# Interface variants of a minibinder against undecaprenyl-diphosphate synthase

Target sequence: MKSLSQVILPTDTLDVTAKPRHISIIMDGNNRWAKQRDLMGIAGHKAGVEAVRAVLDGCRKHQIDVLTLFAFSSENWRRPRPEVRALLALLVRYLRNEVGQLHRDGVKLRFIGRRDRLGPRIVDLMTRSENLTQHNSVSTLVIAVDYGGQWDMVEAAKTLAKRLHAGELQYDQVDQQAFASALSTAGLPEPDLCIRTGGDARVSNFLLWQFAYTEFYFTETLWPDFTLETLEAALAEFARRERRFGGRSKPESLHA

Starting binder sequence: MSLKKIYKYAEKKAKQYVDFIEDLVEDYDDAKEILLIYADWGLEDSAEKYYKKVKRKRGDNPDWDEAYEEVLELVEEKQEELEEEAEEEDDD

The two are predicted to dock like this:
């Protein structure tokens, strides 16, 4: 019995060193997807909710520890106000409909971003969702709402300044670890993989500090068309890069 | 562009968003977002019509009445803004 009991029965991934611990996603292409179908852009965002479910299922299948979704950027306020209201209404609908199941699945919810512009209704829903799921340990879902990477770093700097002023931190203790501990993503492993859909190859003020060593996977696939197969293609490419570079390669700018 | 044409365009655009969001409405807080869309374009008559529709369908609710009064203030603010924009365009 002990020889058979030594076999690991959980269906883990067979190559743990070849998978990311933390995936972040820039979910782009919803408006273009809708335009191709002669629909309003907001219909593309609604269709994109199913893609969120697909990527959550894929992350569970592959036992990814952290998934971060760029749901609403600080730049999205530049859209017409009615579109912003519709986007936030979709967020409210998603949280009402999905938080209960996420909680039963052992997912811990965490929101990053500014909360002072969302209004008390949305902030209360976010807070209740975090409180409900706070003791879950299967995985973490991070939802970035009214987030900007530059904002995150400015807030971290303010936090460190307050600690210095209060004597809780000395000048020579201000280092990369101290700065990272003041970011909204504190306590999470840094993102290993960032997927951006919709054809653009840029970070758009997402996790700027956190991306220092992130592998970027840019795809032409529009977000509503993102599937488990699309996710698995990104994971296969990540594994291929890990085999070739093995963590030995330095950034190309260091070799110039 | 005349103020009349501005409101006609606004009604068309607001309807597109309202029609989409109405499928998402589950409670009075959701319904308030539709009132706010009408306020975003200064559409007083559309806001009042929707207010009465929800009141007829769901009954009396003091919070709904309060939401409507708040929205009317925002509608008035937007109407003043649109009137100023129409004047600036004529001056240019």
């Amino acid at each position: 019995m002990k020889s058979l009991s030594q076999v690991i029965l959980p269906t883990d991934t067979l190559d743990v060193t070849a998978k990311p611990r933390h995936i972040s996603i820039i979910m782009d292409g919803n408006n273009r997807w809708a335009k191709q179908r002669d629909l309003m852009g907001i219909a593309g965002h609604k269709a994109g909710v199913e893609a969120v479910r697909a990527v959550l299922d894929g992350c569970r299948k592959h036992q990814i520890d952290v998934l971060t979704l760029f749901a609403f950027s600080s730049e999205n306020w530049r859209r017409p106000r009615p579109e912003v209201r519709a986007l936030l209404a979709l967020l409210v609908r998603y949280l009402r409909n999905e938080v209960g199941q996420l909680h039963r699945d052992g997912v811990k919810l965490r929101f990053i971003g500014r909360r002072d512009r969302l209004g008390p209704r949305i902030v209360d829903l976010m807070t209740r969702s975090e409180n409900l799921t706070q003791h879950n340990s299967v995985s973490t879902l991070v939802i970035a709402v009214d987030y900007g990477g530059q904002w995150d770093m400015v807030e971290a700097a303010k936090t460190l300044a307050k600690r210095l002023h209060a004597g809780e931190l000395q000048y020579d203790q201000v280092d990369q670890q101290a700065f990272a501990s003041a970011l909204s993503t504190a306590g999470l492993p840094e993102p290993d993989l960032c997927i951006r859909t919709g054809g653009d190859a840029r970070v758009s003020n997402f996790l700027l500090w956190q991306f220092a060593y992130t592998e970027f996977y840019f795809t032409e696939t529009l977000w509503p068309d993102f599937t488990l197969e699309t996710l698995e293609a990104a994971l296969a490419e990540f594994a291929r890069r890990e085999r070739r570079f093995g963590g030995r390669s330095k950034p190309e700018s260091l070799h110039a | 562009m005349s103020l009349k044409k501005i409101y006609k365009y606004a009604e068309k655009k607001a309807k597109q968003y309202v029609d989409f969001i109405e499928d998402l409405v589950e409670d009075y807080d959701d319904a308030k977002e539709i009132l706010l869309i009408y306020a975003d374009w200064g559409l007083e008559d559309s806001a009042e019509k929707y207010y009465k529709k929800v009141k007829r369908k769901r009954g009396d609710n003091p919070d709904w009445d309060e939401a409507y009064e708040e929205v009317l203030e925002l509608v008035e603010e937007k109407q003043e803004e649109l009137e100023e924009e129409a004047e600036e365009e004529d001056d240019d």

The target was ditrans,polycis-undecaprenyl-diphosphate synthase ((2E,6E)-farnesyl-diphosphate specific) from Pseudomonadota. Its largely helical site combined nonpolar residues (M40, I42, P82, A86, A89, L90) with many basic ones (K46, R81, R85, R93, R96, R121). The 92-residue binder met this surface with helix 1, helix 2 and the loop between them.

All structures and outcomes were computed predictions rather than measurements. Each trial applied an edit to the best design so far, called the reference, and was judged against it.

## Nonpolar and acidic contacts of helices 1 and 2

In trial 1, predicted affinity for the L24->M variant went up. The original leucine, in binder helix 1, lay against target A89, L90 and R93, and methionine kept the same partners. The contacts alone therefore did not explain the gain, although a longer, unbranched side chain may have adapted more easily to this surface. The variant became the reference.

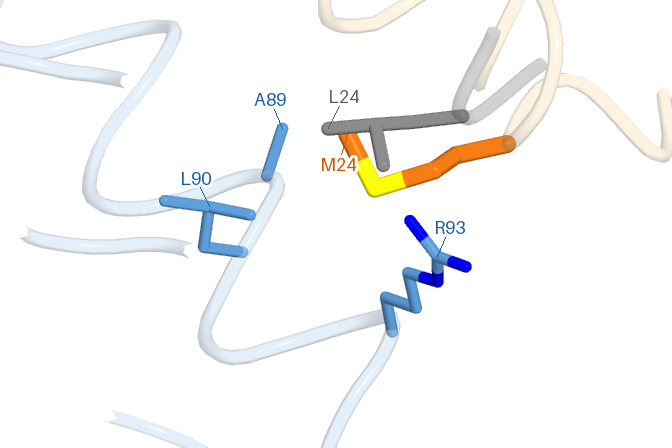
Binder edit L24->M beside target A89, L90 and R93, with the old side chain in gray, the new one in orange and target residues in blue. The close-ups each come from a single predicted structure, whose polar contacts are dashed; some don't hold up in repeat predictions, and the text doesn't count them.

In trial 2, D40->G made the binder far inferior to the reference in predicted binding. The aspartate, in binder helix 2, had rested on target P82 and formed a salt bridge with target R85. With glycine, the binder could not be placed reliably on the target. Glycine removes the charged side chain and also tends to destabilize helices, and either effect may have contributed. The edit was discarded.

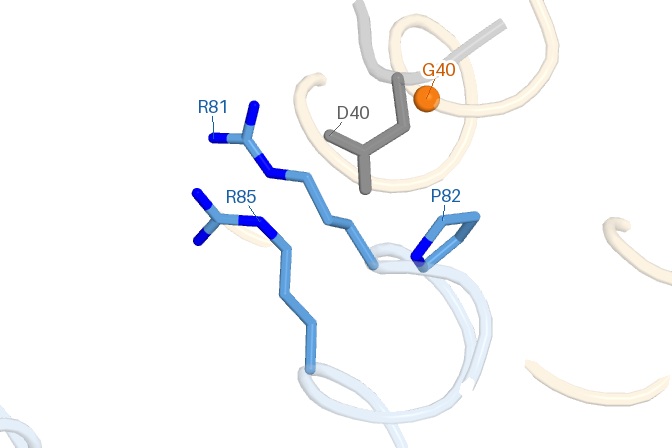
Binder edit D40->G with target R81, P82 and R85.

Once D29->W was in the sequence, in trial 3, modelled affinity was essentially unchanged. Tryptophan leaned on target R121 from binder helix 2, as aspartate had, and D27 in the binder loop gained a salt bridge to the same arginine. The position evidently had room for a large ring but drew no clear benefit from it, and D29 was retained.

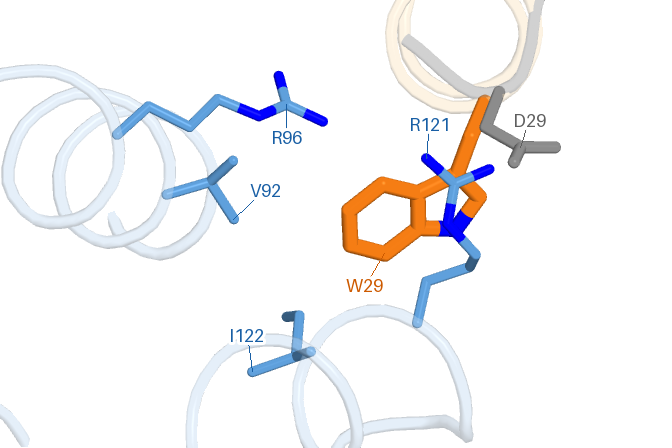
Binder edit D29->W with target V92, R96, R121 and I122.

## The face of helix 1

The I21->M edit of trial 4 boosted predicted affinity for the target. Both side chains contacted target A86, and with methionine present, binder D23 gained a salt bridge to target K46. Methionine lacks the beta branch of isoleucine and is well suited to helices, so it may have let helix 1 settle more favorably over the small alanine. The new reference carried I21->M/L24->M.

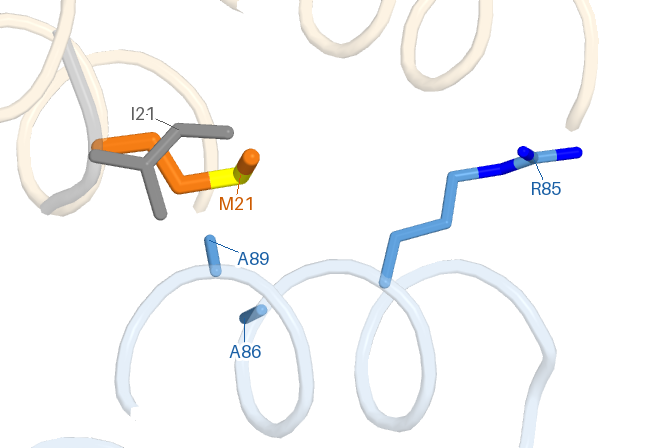
Binder edit I21->M with target R85, A86 and A89.

In trial 5, computed affinity for the Q16->A variant stayed about the same. Binder Q16 touched M40 in a loop of the target, and alanine preserved that contact despite its smaller size. This suggested that the glutamine amide added little to the interface. The edit was not carried forward.

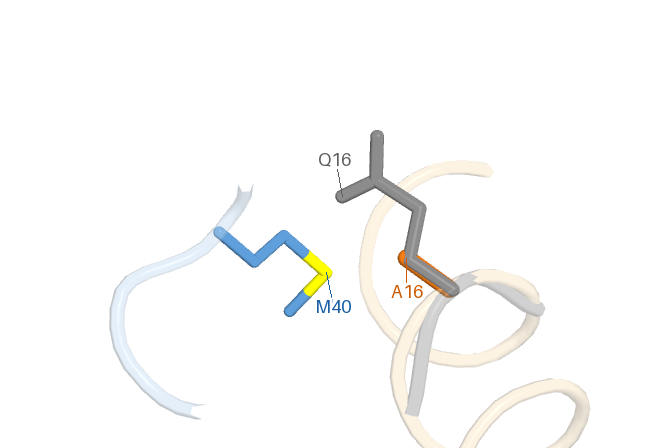
Binder edit Q16->A with target M40.

In trial 6, Y17->Q was predicted to leave the binder far weaker than the reference. Binder Y17 had spanned target M40, P82 and E83, linking the target's loop to a neighboring helix. The glutamine variant yielded no dependable binding arrangement. A flexible polar side chain probably could not replace the broad ring, a shape that generally fits well against proline and methionine. Tyrosine was kept.

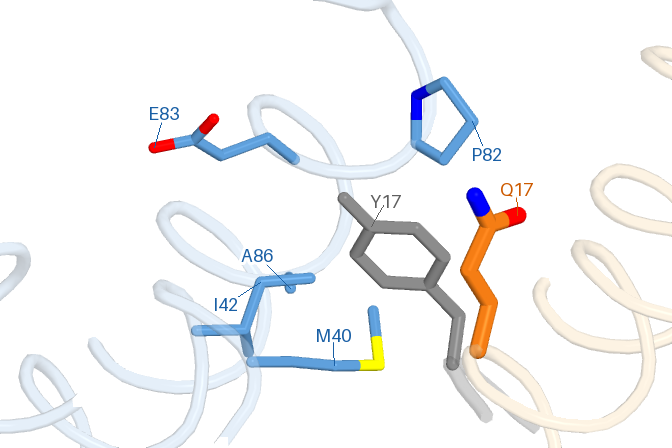
Binder edit Y17->Q with target M40, I42, P82, E83 and A86.

With Y17->R in the sequence, in trial 7, expected affinity was much lower. In place of the tyrosine's contacts with target M40, P82 and E83, the prediction again gave no trustworthy interface. Arginine might in principle have paired with target E83, but it also brought positive charge to an already basic site. Taken with the glutamine result, this pointed to loss of the aromatic ring as the likely common cause. The reference was unchanged.

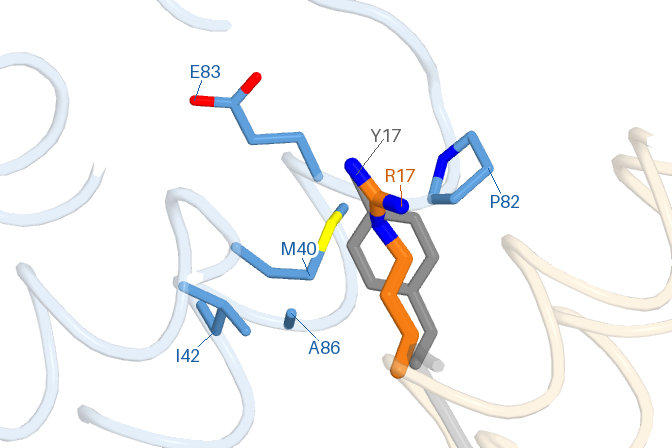
Binder edit Y17->R with target M40, I42, P82, E83 and A86.

The M21->W edit of trial 8 severely compromised predicted affinity. Methionine had contacted target A86, whereas tryptophan reached target A89 as well. Around it, binder Y17 exchanged target E83 for A86, binder M24 lost target A89, and the salt bridge from binder D23 to target K46 disappeared. The bulky indole seemed to gain its reach by displacing its neighbors, and M21 was retained.

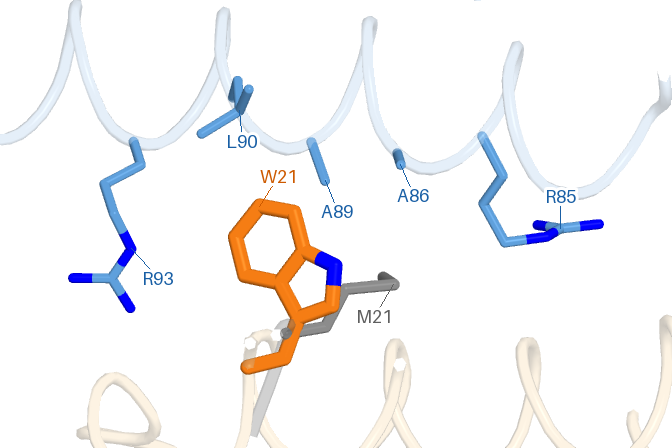
Binder edit M21->W with target R85, A86, A89, L90 and R93.

In trial 9, predicted affinity for the M24->Y variant went down. Tyrosine covered target A89, L90 and R93, as methionine had, and binder E26 came to rest against target R96. However, binder D23 lost its salt bridge to target K46. Across leucine, methionine and tyrosine, position 24 appeared to prefer the most flexible side chain, with the rigid ring perhaps shifting the helix. The edit was dropped.

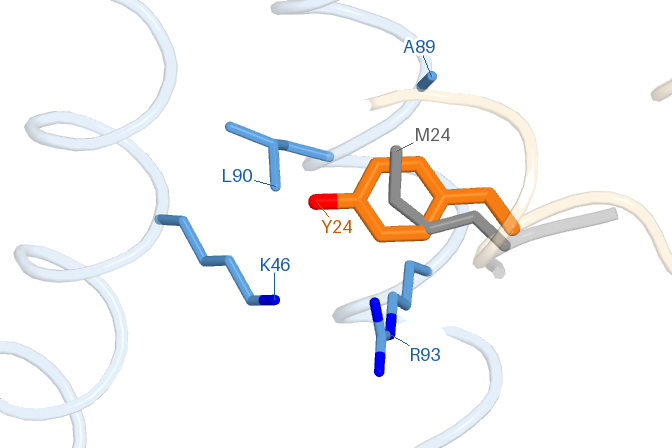
Binder edit M24->Y with target K46, A89, L90 and R93.

## Contacts with target K46, R85 and R121

In trial 10, D23->L made the binder inferior to the reference in modelled binding. The aspartate in binder helix 1 had paired with target K46, whereas leucine found no consistent partner on the target. A nonpolar side chain cannot complement the charge of lysine, which plausibly accounted for the decline. D23 was kept.

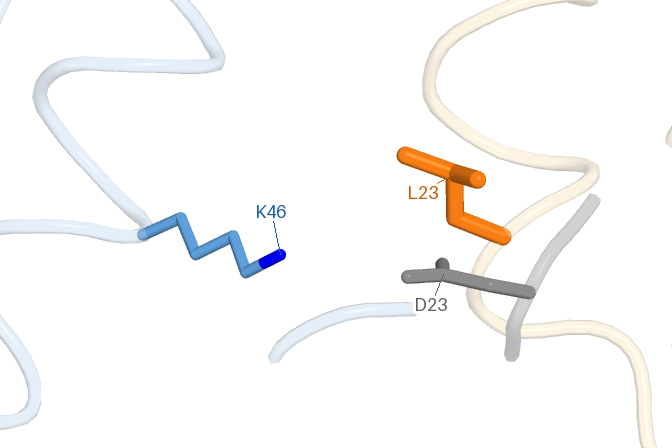
Binder edit D23->L with target K46.

Once L36->E was introduced, in trial 11, computed affinity was lower. The leucine in binder helix 2 had lain against target R85. Glutamate maintained this contact and added a salt bridge to that arginine, but the bridge between binder D23 and target K46 was lost. Target R85 already had acidic partners in binder E33 and D40, so another carboxylate may have offered less than the nonpolar surface it replaced. Leucine stayed in the reference.

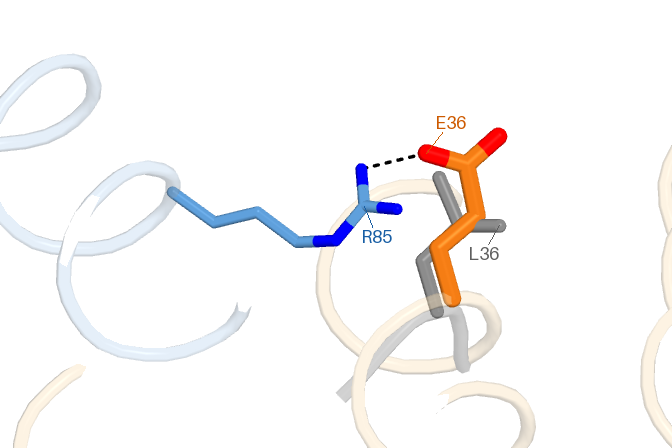
Binder edit L36->E with target R85.

The D29->E edit of trial 12 left predicted affinity about where it was. The longer glutamate remained against target R121 and also formed a salt bridge with it. Since aspartate, tryptophan and glutamate all fared alike, binder position 29 appeared to matter little, possibly because binder D30 already paired with that arginine. The edit was not adopted.

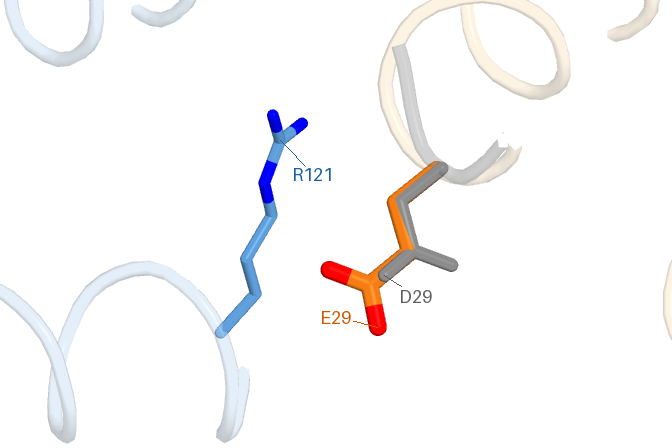
Binder edit D29->E with target R121.

In trial 13, expected affinity for the D23->Y variant fell. The salt bridge to target K46 was removed, and tyrosine made no lasting contact in its place. Neither an aliphatic nor an aromatic side chain had compensated for binder D23, which suggested that its charge was the useful feature. The reference again kept aspartate.

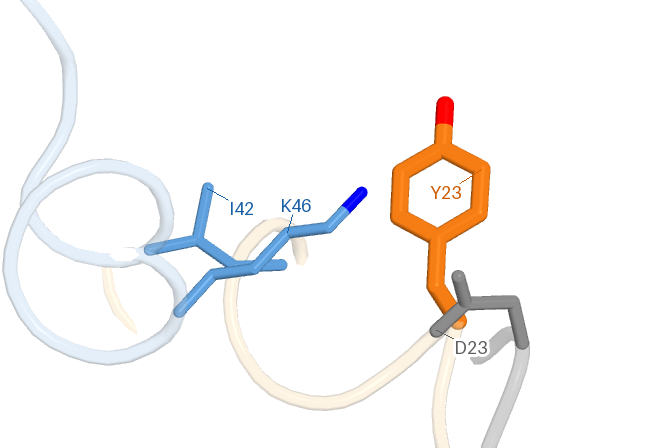
Binder edit D23->Y with target I42 and K46.

## The surface around target P82 and A86

In trial 14, W41->Y made the binder superior to the reference in predicted binding. Both aromatic side chains sat against target P82 from binder helix 2, so the contacts offered no direct explanation. The smaller ring may simply have fitted the proline more comfortably. The edit was carried forward, giving a reference with I21->M/L24->M/W41->Y.

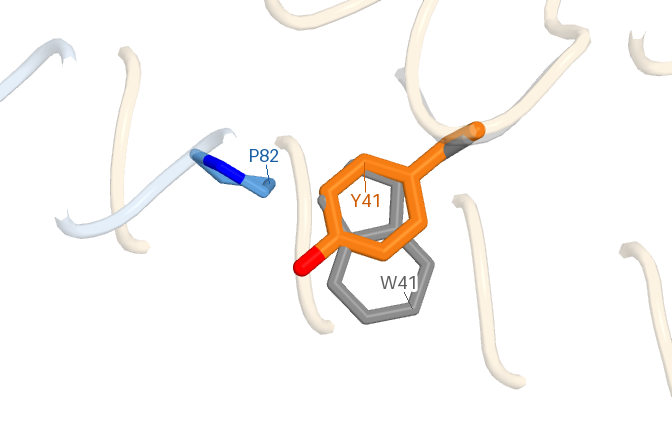
Binder edit W41->Y with target P82.

With D40->Q in place, in trial 15, modelled affinity was lower. In this reference, binder D40 touched target R81 and P82 and formed salt bridges with target R81 and R85. Glutamine preserved the packing but lost the bridges, and added packing of binder E33 against target R85 did not make up the difference. Together with the larger decline for glycine in an earlier reference, this suggested that both the charge and the body of the side chain contributed. D40 was retained.

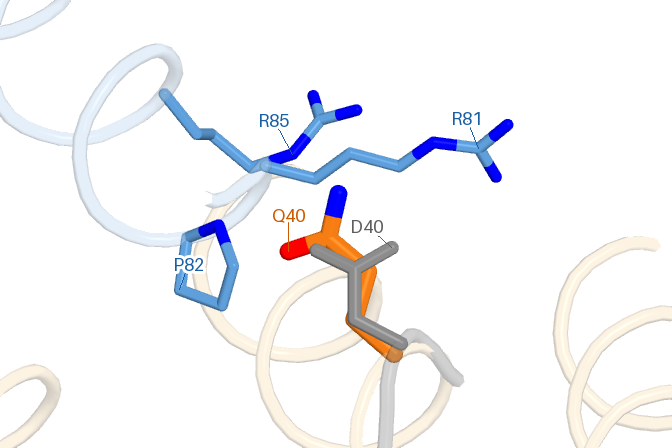
Binder edit D40->Q with target R81, P82 and R85.

In trial 16, M21->W, now made alongside binder Y41, sharply reduced predicted affinity. Tryptophan again extended the contact from target A86 to A89, but this time binder I37 lost its contacts with target P82 and R85. The disturbed neighbors differed from those in trial 8, yet both results were consistent with a ring too large for the space over target A86. The edit was discarded.

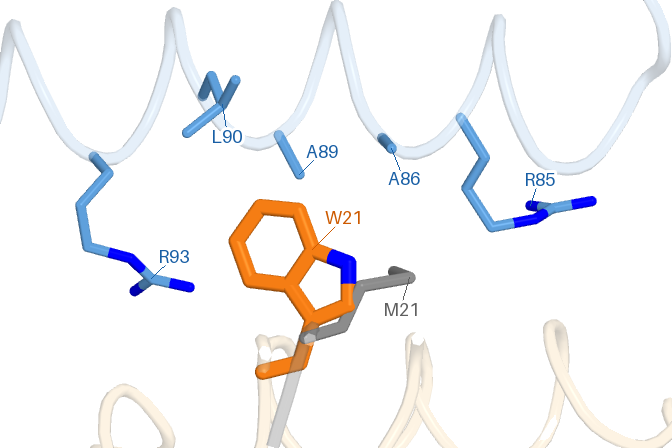
Binder edit M21->W with target R85, A86, A89, L90 and R93.

## The whole interface

The best design carried I21->M/L24->M/W41->Y. It was predicted to bind far better than the starting design, and its interface was modelled with confidence.

Final binder sequence: MSLKKIYKYAEKKAKQYVDFMEDMVEDYDDAKEILLIYADYGLEDSAEKYYKKVKRKRGDNPDWDEAYEEVLELVEEKQEELEEEAEEEDDD

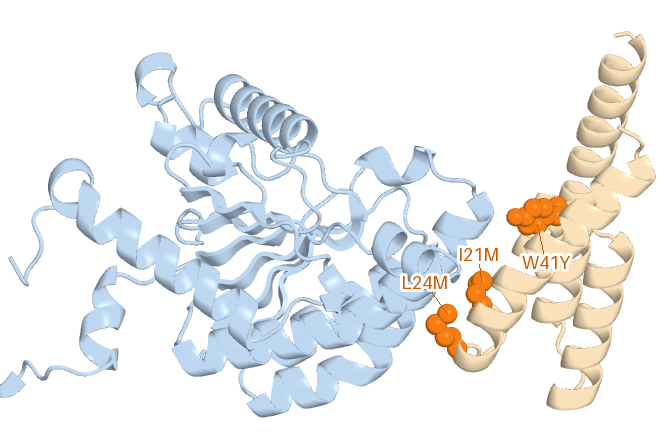
The whole final complex, with the target in pale blue, the binder in pale orange and the side chains changed by I21->M/L24->M/W41->Y as orange spheres.

The predictions favored a closely fitted nonpolar face supported by acidic side chains. On binder helix 1, they preferred tyrosine at position 17 against target M40, P82 and E83, and flexible methionines at positions 21 and 24 over target A86, A89 and L90. On helix 2, they preferred tyrosine to tryptophan at position 41 against target P82, and leucine to glutamate at position 36 against target R85. Binder F20 and I37 completed this face but were not varied.

The favored charges were binder D23, paired in the final design with target K46 and R93, and binder D40, paired with target R81 and R85. Binder E26, D27, D30 and E33 also met target arginines, although their contributions were not tested. Binder positions 16 and 29 tolerated the edits tried.

The predictions disfavored bulky rings at binder positions 21 and 24, replacement of the ring at 17 with a flexible polar side chain, and removal of the charge at 23 or 40. Even on this basic site, an added salt bridge did not ensure better predicted binding, particularly where the acid replaced a nonpolar contact.